# Side-chain swaps in a nanobody against a CHCH-domain protein

The target is coiled-coil-helix-coiled-coil-helix domain-containing protein 7 from *Cloeon dipterum*.

Target sequence: MRNDPAKLTSEYNNPCLKEQELSFKCMHDNNFDRDSCTNVFKNYQVCKEFWNHIKVQRRRDGIKPYMPPPEERDQIKSDYLNSRKKW

Starting nanobody, numbered sequentially along the chain: QVQLVESGGGLVQAGGSLRLSCAASGSTDSINAVGWYRQAPGKQRELVAVIFSSGSTSYADSVEGRSTISSDNAKNTVYLQLSSLKPEDTAVYYCNAVILRNDNFGDFIVYWGQGTQVTVSS

Structure prediction before any mutation:
Amino acid sequence: MRNDPAKLTSEYNNPCLKEQELSFKCMHDNNFDRDSCTNVFKNYQVCKEFWNHIKVQRRRDGIKPYMPPPEERDQIKSDYLNSRKKW
Amino acid sequence: QVQLVESGGGLVQAGGSLRLSCAASGSTDSINAVGWYRQAPGKQRELVAVIFSSGSTSYADSVEGRSTISSDNAKNTVYLQLSSLKPEDTAVYYCNAVILRNDNFGDFIVYWGQGTQVTVSS
């Protein structure tokens, strides 16, 4: 049925869970038309790239857990939006 | 490859309930979402409910409050519980399974079941 859902489907393990679900909802609402949902698909991809960057950086710095817990995520996003840090 | 078989349809009185089942076989670990759709005679197929691999669900307005989608991963089966049934719920109900390649929404495959008839008498 579903793959190992705890790994990719919980908010704790998937910081882009909402973006993923919005993408599926758009697909279902638009009868799987490939062109109707490109913006939400892109948003999911960007979200994954950002949090992968954060995870890689924390692993390099020895900061565990490498994927920040949900309660820290809003602050981390805000820090990057308000700073000159690139990712 | 994924195969889907719907069951649980039949004739039911208005106000009644049914539980539909969508049993999956094959490469079921790859399924990212399962949706239920219905098609009444002369109408376009419409979404009823979807369950994501996260366990989150979404419902069409026409059935919100009267349906529950759920999964039993040990049985590779997704259920659609319909209640307070009305004659306008009469349709063939289909499930589908969505698989993303490489977690990429631009590269997906959809498998459909053959459908199960639900008939609601007044």
């Amino acid at each position: 049925m579903r793959n190992d859902p705890a790994k990719l489907t919980s908010e704790y393990n998937n910081p882009c869970l909402k973006e993923q679900e919005l993408s599926f909802k758009c697909m279902h609402d638009n009868n799987f038309d490939r062109d109707s949902c490109t913006n939400v698909f892109k948003n999911y991809q960007v979200c994954k790239e950002f949090w992968n960057h954060i995870k890689v950086q924390r692993r390099r710095d020895g900061i565990k857990p490498y994927m920040p817990p949900p309660e820290e995520r809003d602050q981390i996003k805000s820090d990057y939006l308000n700073s000159r840090k690139k990712w | 490859q994924v195969q889907l078989v719907e069951s649980g349809g039949g004739l039911v009185q208005a106000g009644g309930s049914l539980r539909l089942s969508c049993a999956a076989s094959g490469s079921t670990d790859s399924i990212n979402a399962v949706g239920w759709y219905r098609q009444a005679p002369g109408k376009q197929r419409e979404l009823v409910a979807v369950i994501f691999s996260s366990g989150s669900t979404s419902y069409a307005d026409s059935v919100e409050g009267r349906s529950t989608i759920s999964s039993d991963n040990a049985k590779n089966t997704v259920y659609l519980q319909l209640s307070s049934l009305k004659p306008e719920d009469t349709a063939v109900y289909y499930c589908n399974a969505v698989i993303l390649r490489n977690d990429n929404f631009g590269d997906f495959i959809v498998y459909w079941g053959q459908g199960t008839q639900v008939t609601v008498s007044s």

All structures and changes in binding described here come from computation, not from measurement.

## CDR2 and the CDR3 loop

The first variant carries G55E in the nanobody's CDR2, and the swap is predicted to be harmless. Gly55 has no stable contact with the target, and Glu55 only grazes target Lys7. Opposite charges can attract, but a fleeting approach like this probably contributes little. The starting design remains the parent, the design against which the next variant is compared.

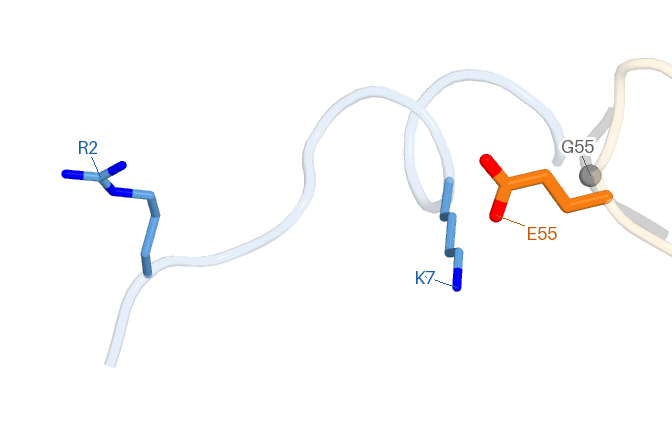
G55E near target Arg2 and Lys7, with the old side chain in gray, the new one in orange and target residues in blue. Only one of the repeated predictions is pictured each time, with dashes for its possible hydrogen bonds; the text follows the consensus of the predictions, so the two can differ.

With F52Y, also in CDR2, the modelled interface improves. Phe52 lies against target Glu21 and Phe24, whereas Tyr52 keeps only the Phe24 contact. Elsewhere, nanobody Ser54 loses its hydrogen bond to Glu21, and framework Asn73 reaches target Asn3. Tyrosine preserves the aromatic ring while adding a polar hydroxyl, but that hydroxyl has no evident partner, so the contacts do not explain the gain. This variant becomes the parent.

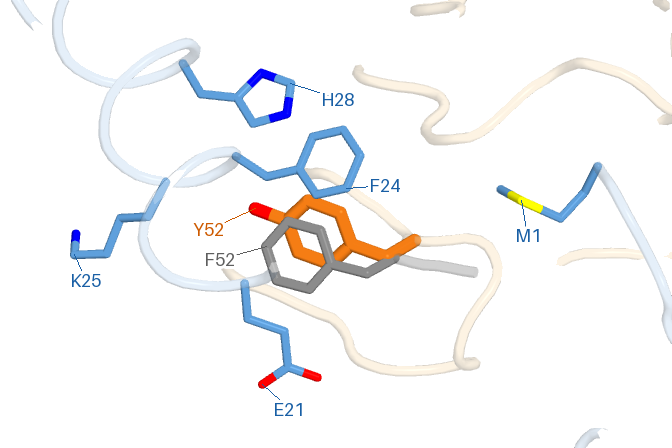
F52Y with target Glu21, Phe24, Lys25 and His28.

S30T, G55W and F105S together underperform badly in silico. The variant cannot be placed on the target with any confidence. In the parent, Ser30 of CDR1 and Gly55 have no steady contacts, while Phe105 of CDR3 nestles among target Gln20, Ser23, Phe24, Met27, Phe41 and Tyr44. Serine is too small and polar to fill this largely hydrophobic pocket. That makes F105S the leading suspect, although the other swaps cannot be cleared.

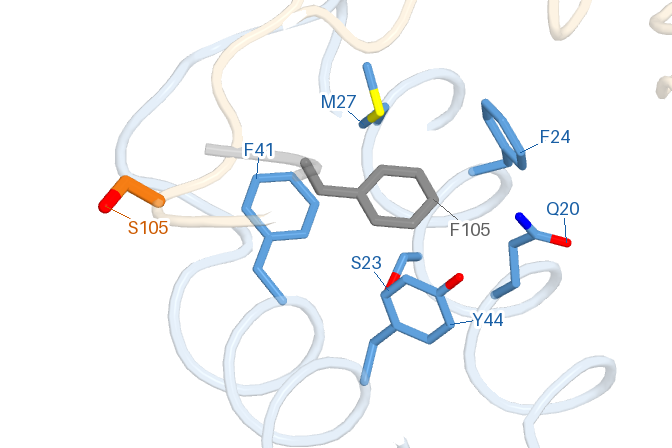
F105S laid onto the parent's pose, with target Gln20, Ser23, Phe24, Met27, Phe41 and Tyr44.

S53N, in CDR2, leaves the modelled interface about as good as before. Ser53 touches target Met1, Asn53 finds no lasting partner, and nanobody Asn73 parts from target Asn3. Since these losses cost nothing noticeable, contacts with the target's N-terminal end probably matter little. The parent keeps Ser53.

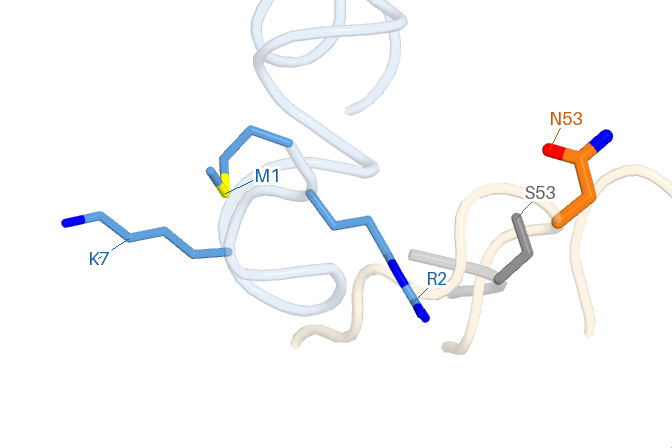
S53N near target Met1, Arg2 and Lys7.

## Around target Glu21, Arg34 and Lys48

The pair S56R and F108W is predicted to be harmful. In CDR2, the hydrogen bond from Ser56 to target Glu21 becomes a salt bridge from Arg56. In CDR3, Phe108 rests against target Met27, Phe32 and Arg34, with a backbone hydrogen bond to Arg34. Trp108 keeps all of this and also reaches target Phe41. Both swaps look attractive, yet the pair is dropped: added contacts need not mean a better fit.

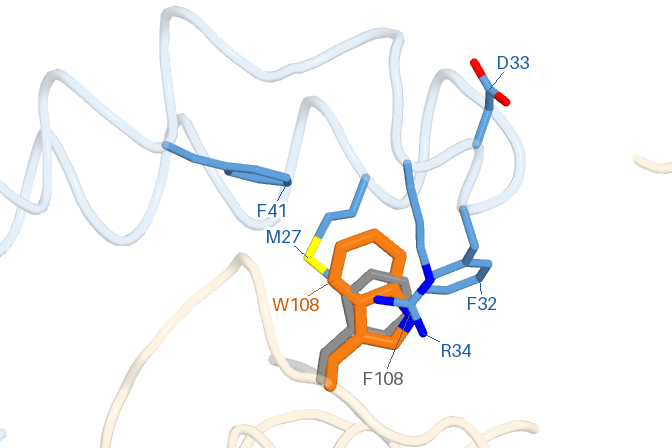
F108W among target Met27, Phe32, Arg34 and Phe41.

When D29F, G55H and D103T are combined, the modelled interface deteriorates. The nanobody shifts on the target. Phe29 loses the faint contact that Asp29 has with target Arg2, and His55 merely brushes target Asp4. The larger change is in CDR3, where Asp103 lies against target Tyr44, hydrogen-bonds to it and forms a salt bridge with target Lys48. Thr103 still hydrogen-bonds to Lys48, but it lacks the charge and lets go of Tyr44. This is a plausible cause, though it is not tested separately.

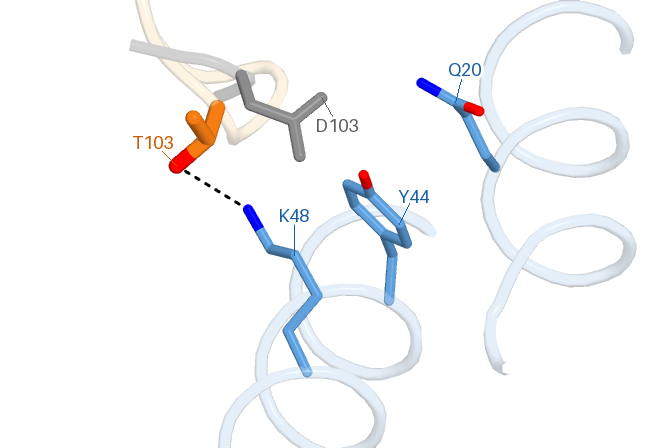
D103T with target Gln20, Tyr44 and Lys48.

S56R alone is predicted to be harmless. Arg56 again replaces serine's hydrogen bond with a salt bridge to target Glu21, and it also leans on target Leu17 as the pose shifts. The charge pairing may only repay the cost of desolvating and ordering a long side chain. The swap is not adopted here, and its neutrality points to F108W as the problem in the earlier pair.

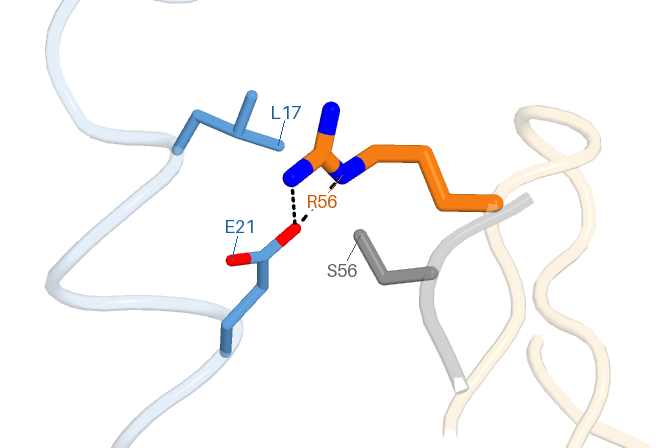
S56R beside target Leu17 and Glu21.

A variant with I31H, D103Y and F108N underperforms its parent in silico. In CDR1, Ile31 touches target Met1, while His31 hydrogen-bonds to target Gln20 instead. Tyr103 stays against target Lys48 but gives up the salt bridge and the contacts with target Tyr44. Asn108 hydrogen-bonds to target Arg34 but no longer covers target Met27 and Phe32, and nanobody Phe105 also loses Met27. The new polar contacts apparently fail to make up for the lost charge pair and hydrophobic packing, but the blame cannot be divided.

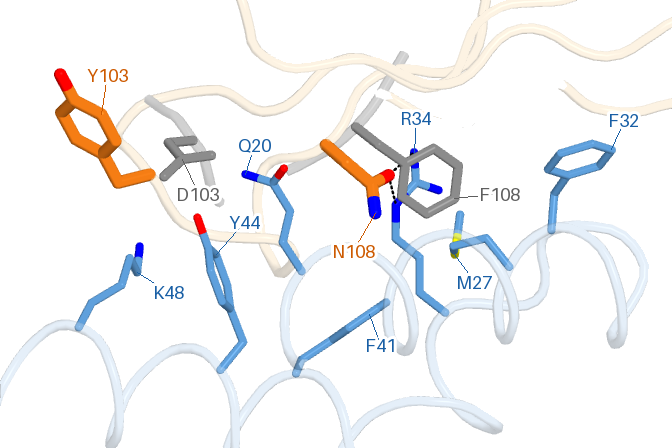
D103Y and F108N with target Met27, Phe32, Arg34, Tyr44 and Lys48.

F108W by itself makes the modelled interface deteriorate. As before, Trp108 retains the phenylalanine's contacts and adds target Phe41, while nanobody framework residue Trp112 now loses touch with target Phe32. The larger ring may be awkward to accommodate in this parent, though the contacts give no clear reason. Phe108 stays for now.

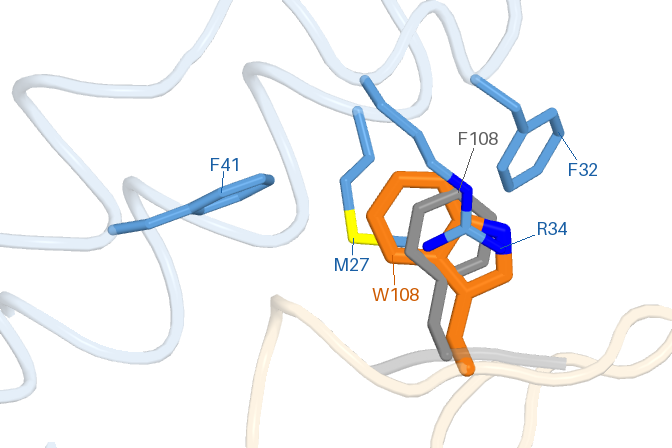
F108W with target Met27, Phe32, Arg34 and Phe41.

The single swap D103L is predicted to be very harmful. No reliable pose emerges. Leucine is close to aspartate in size, but its side chain can neither hydrogen-bond to target Tyr44 nor pair with target Lys48. Because nothing else changes, this is direct evidence that position 103 matters, most likely through its polar chemistry. The variants with threonine or tyrosine there, both uncharged, also did worse than the parent.

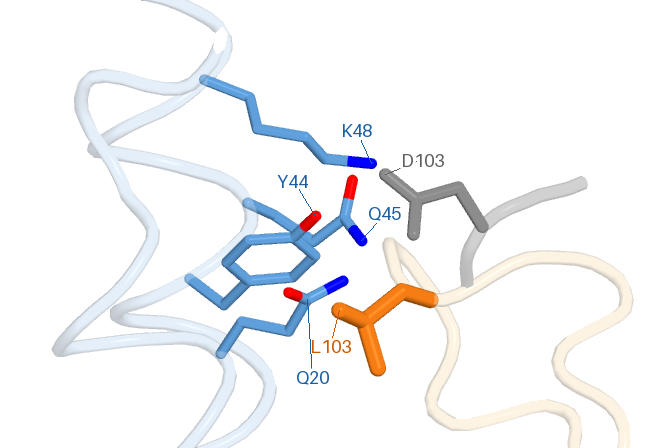
D103L laid onto the parent's pose, with target Gln20, Tyr44, Gln45 and Lys48.

With D29S, Y52F and S56R, the variant underperforms in silico. Ser29 drops a marginal contact with target Arg2, Phe52 sits against target Phe24 just as Tyr52 does, and Arg56 makes its salt bridge to target Glu21. S56R was neutral alone and Y52F undoes an earlier gain, so the lost tyrosine is the likeliest cause, though D29S may contribute.

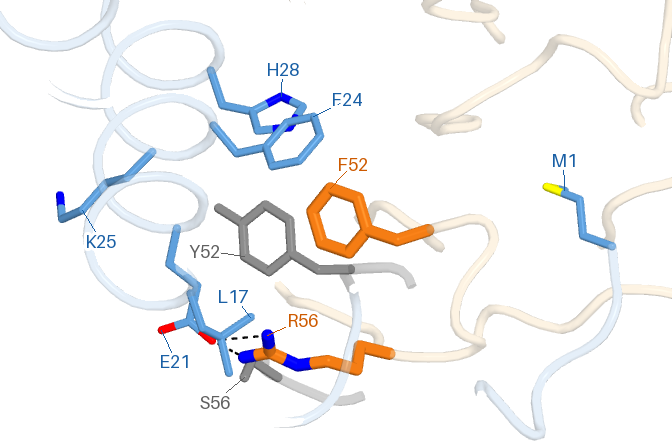
Y52F and S56R with target Leu17, Glu21, Phe24 and His28.

S56N neither outperforms nor underperforms the parent in silico. Asn56 gives up the hydrogen bond to target Glu21 and only skims that residue and target Leu17. Serine, arginine and asparagine thus fare alike, suggesting that position 56 tolerates quite different polar side chains. The parent is unchanged.

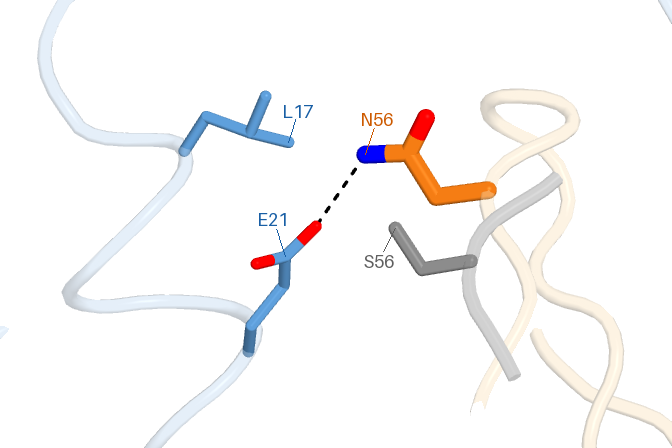
S56N beside target Leu17 and Glu21.

## The helical face around target Phe24 and Phe41

Pairing D107N with F108W in CDR3 is predicted to be harmful. Asp107 has no steady partner, and Asn107 makes only glancing contact with target Arg34. Trp108 once more extends to target Phe41. The result matches that of F108W alone, so removing the neighbouring negative charge does not rescue the tryptophan.

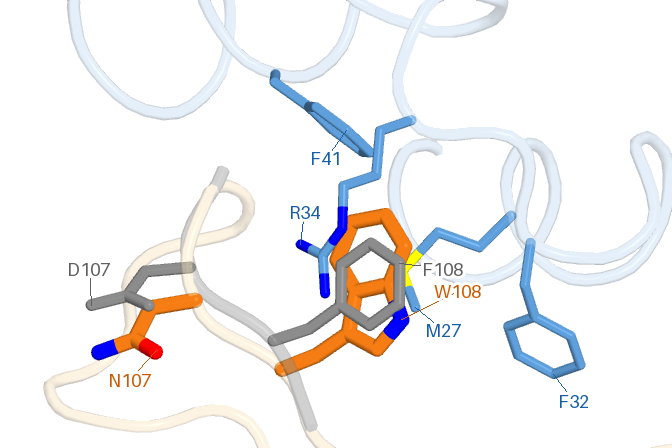
D107N and F108W with target Met27, Phe32, Arg34 and Phe41.

The modelled interface deteriorates with T28Q, S56T and F105I. Gln28 in CDR1 loses threonine's slight contacts with target Met1 and Arg2, while Thr56 preserves the hydrogen bond to target Glu21. Ile105 occupies most of the phenylalanine's pocket but no longer reaches target Gln20. Nanobody Ala33 also loses its packing against target Phe24, as does nanobody Asp103 against target Tyr44. A branched aliphatic side chain may fill the pocket less well than a flat ring, although the swap is not isolated.

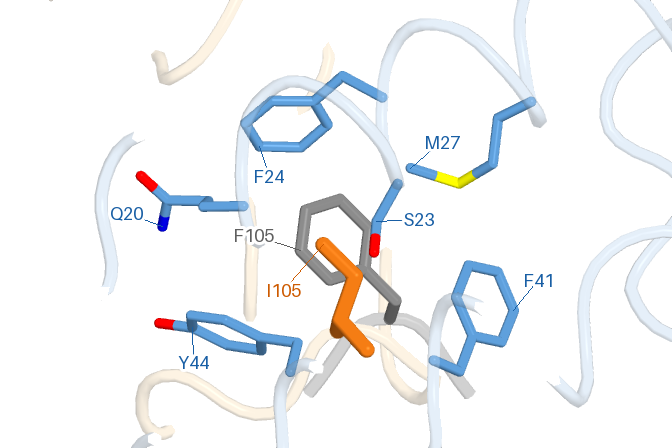
F105I among target Gln20, Ser23, Phe24, Met27, Phe41 and Tyr44.

A33T, S56R and G106D together outperform the parent in silico. In CDR1, Thr33 keeps alanine's contact with target Phe24 and adds a hydrogen bond to target His28, a job that suits a small side chain bearing both a methyl and a hydroxyl. Arg56 forms a salt bridge with target Glu21. Gly106 in CDR3 grazes target Arg34 and Phe41, and Asp106 grazes only Arg34.

Elsewhere in the nanobody, Tyr52 and Ser54 engage target Glu21, Asp103 gains a hydrogen bond to target Gln20, and Phe108 loses its backbone bond to Arg34. Thr33 offers an appealing explanation, but no single swap can be credited. All three pass into the new parent.

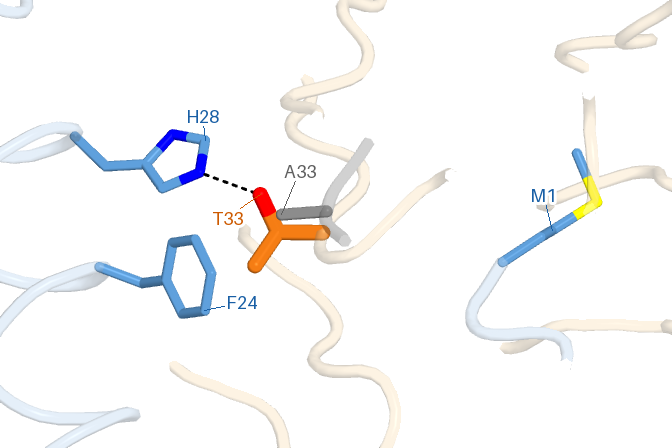
A33T with target Phe24 and His28.

Adding R101L and F108W to CDR3 is predicted to be helpful. Neither Arg101 nor Leu101 makes steady contact with the target. Trp108 adds target Phe41 to the contacts with Met27, Phe32 and Arg34, and nanobody Asn104 gains a hydrogen bond to target Lys48. Tryptophan reached Phe41 in the poorer variants too, so that contact alone cannot explain the reversal. Leu101 or the swaps just inherited may change how the loop accommodates the ring, or R101L may help on its own. A swap's value can depend on its surroundings, and both of these are carried forward.

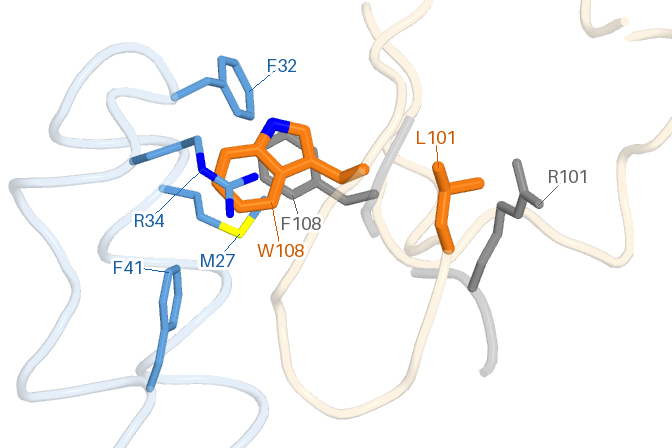
R101L and F108W, with target Met27, Phe32, Arg34 and Phe41.

With R56S and F105Y, the modelled interface deteriorates sharply. In this parent, Arg56 forms salt bridges with target Glu11 and Glu21, whereas Ser56 offers just a hydrogen bond to Glu21. Tyr105 stays in the pocket but trades packing against target Gln20 for a hydrogen bond to its backbone, and nanobody Asp103 loses its own bond to Gln20. Serine and arginine were interchangeable earlier, which casts suspicion on the extra hydroxyl in a snug pocket. However, Arg56 may matter more now that it also reaches Glu11. Neither swap is kept.

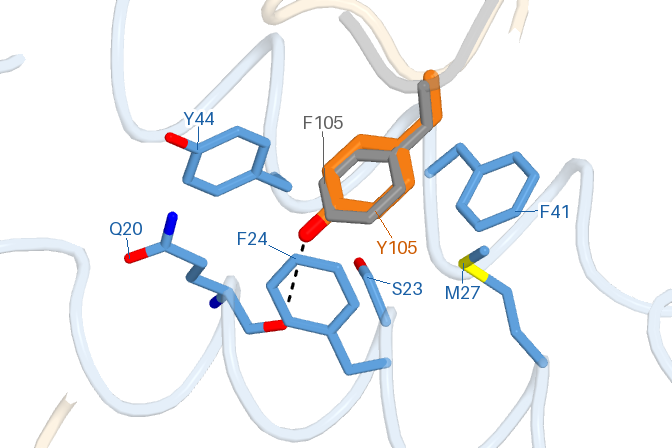
F105Y among target Gln20, Ser23, Phe24, Met27, Phe41 and Tyr44.

## The whole interface

The best design carries A33T, F52Y, S56R, R101L, G106D and F108W. It outperforms the starting nanobody in silico by a wide margin, and its interface is modelled with confidence.

Final nanobody: QVQLVESGGGLVQAGGSLRLSCAASGSTDSINTVGWYRQAPGKQRELVAVIYSSGRTSYADSVEGRSTISSDNAKNTVYLQLSSLKPEDTAVYYCNAVILLNDNFDDWIVYWGQGTQVTVSS

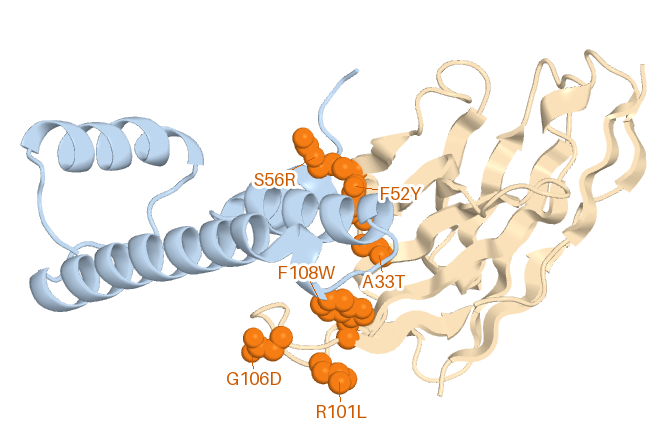
The final complex, with the target in pale blue, the nanobody in pale orange and the side chains that differ from the start as orange spheres.

The predictions favor a binder that covers the target's hydrophobic patch of Phe24, Met27, Phe32 and Phe41. Phenylalanine at nanobody position 105 sits at its centre, and every variant with serine, isoleucine or tyrosine there fares worse, though always alongside other swaps. Position 108 appears to need an aromatic ring, with tryptophan succeeding only together with Leu101 in the later parent. Nanobody Leu100 against Phe24, and Val98 and Val110 against Phe32, complete the cover, although they were never varied.

Around that patch, the predictions favor matched polar groups. Nanobody Asp103, pairing with target Lys48 and hydrogen-bonding to Tyr44 and Gln20, has the clearest support. Tyrosine is preferred to phenylalanine at position 52, against target Phe24. Thr33 suits target His28, and Arg56 suits target Glu11 and Glu21, though position 56 also tolerates other polar residues in the earlier parent. In the final model, nanobody Asp106 and Asp107 engage target Arg34.

The changes to avoid, on these predictions, are removing the charge at position 103, replacing Phe105, and enlarging position 108 without regard to the rest of the loop. Contacts with the target's N-terminal end appear to offer little.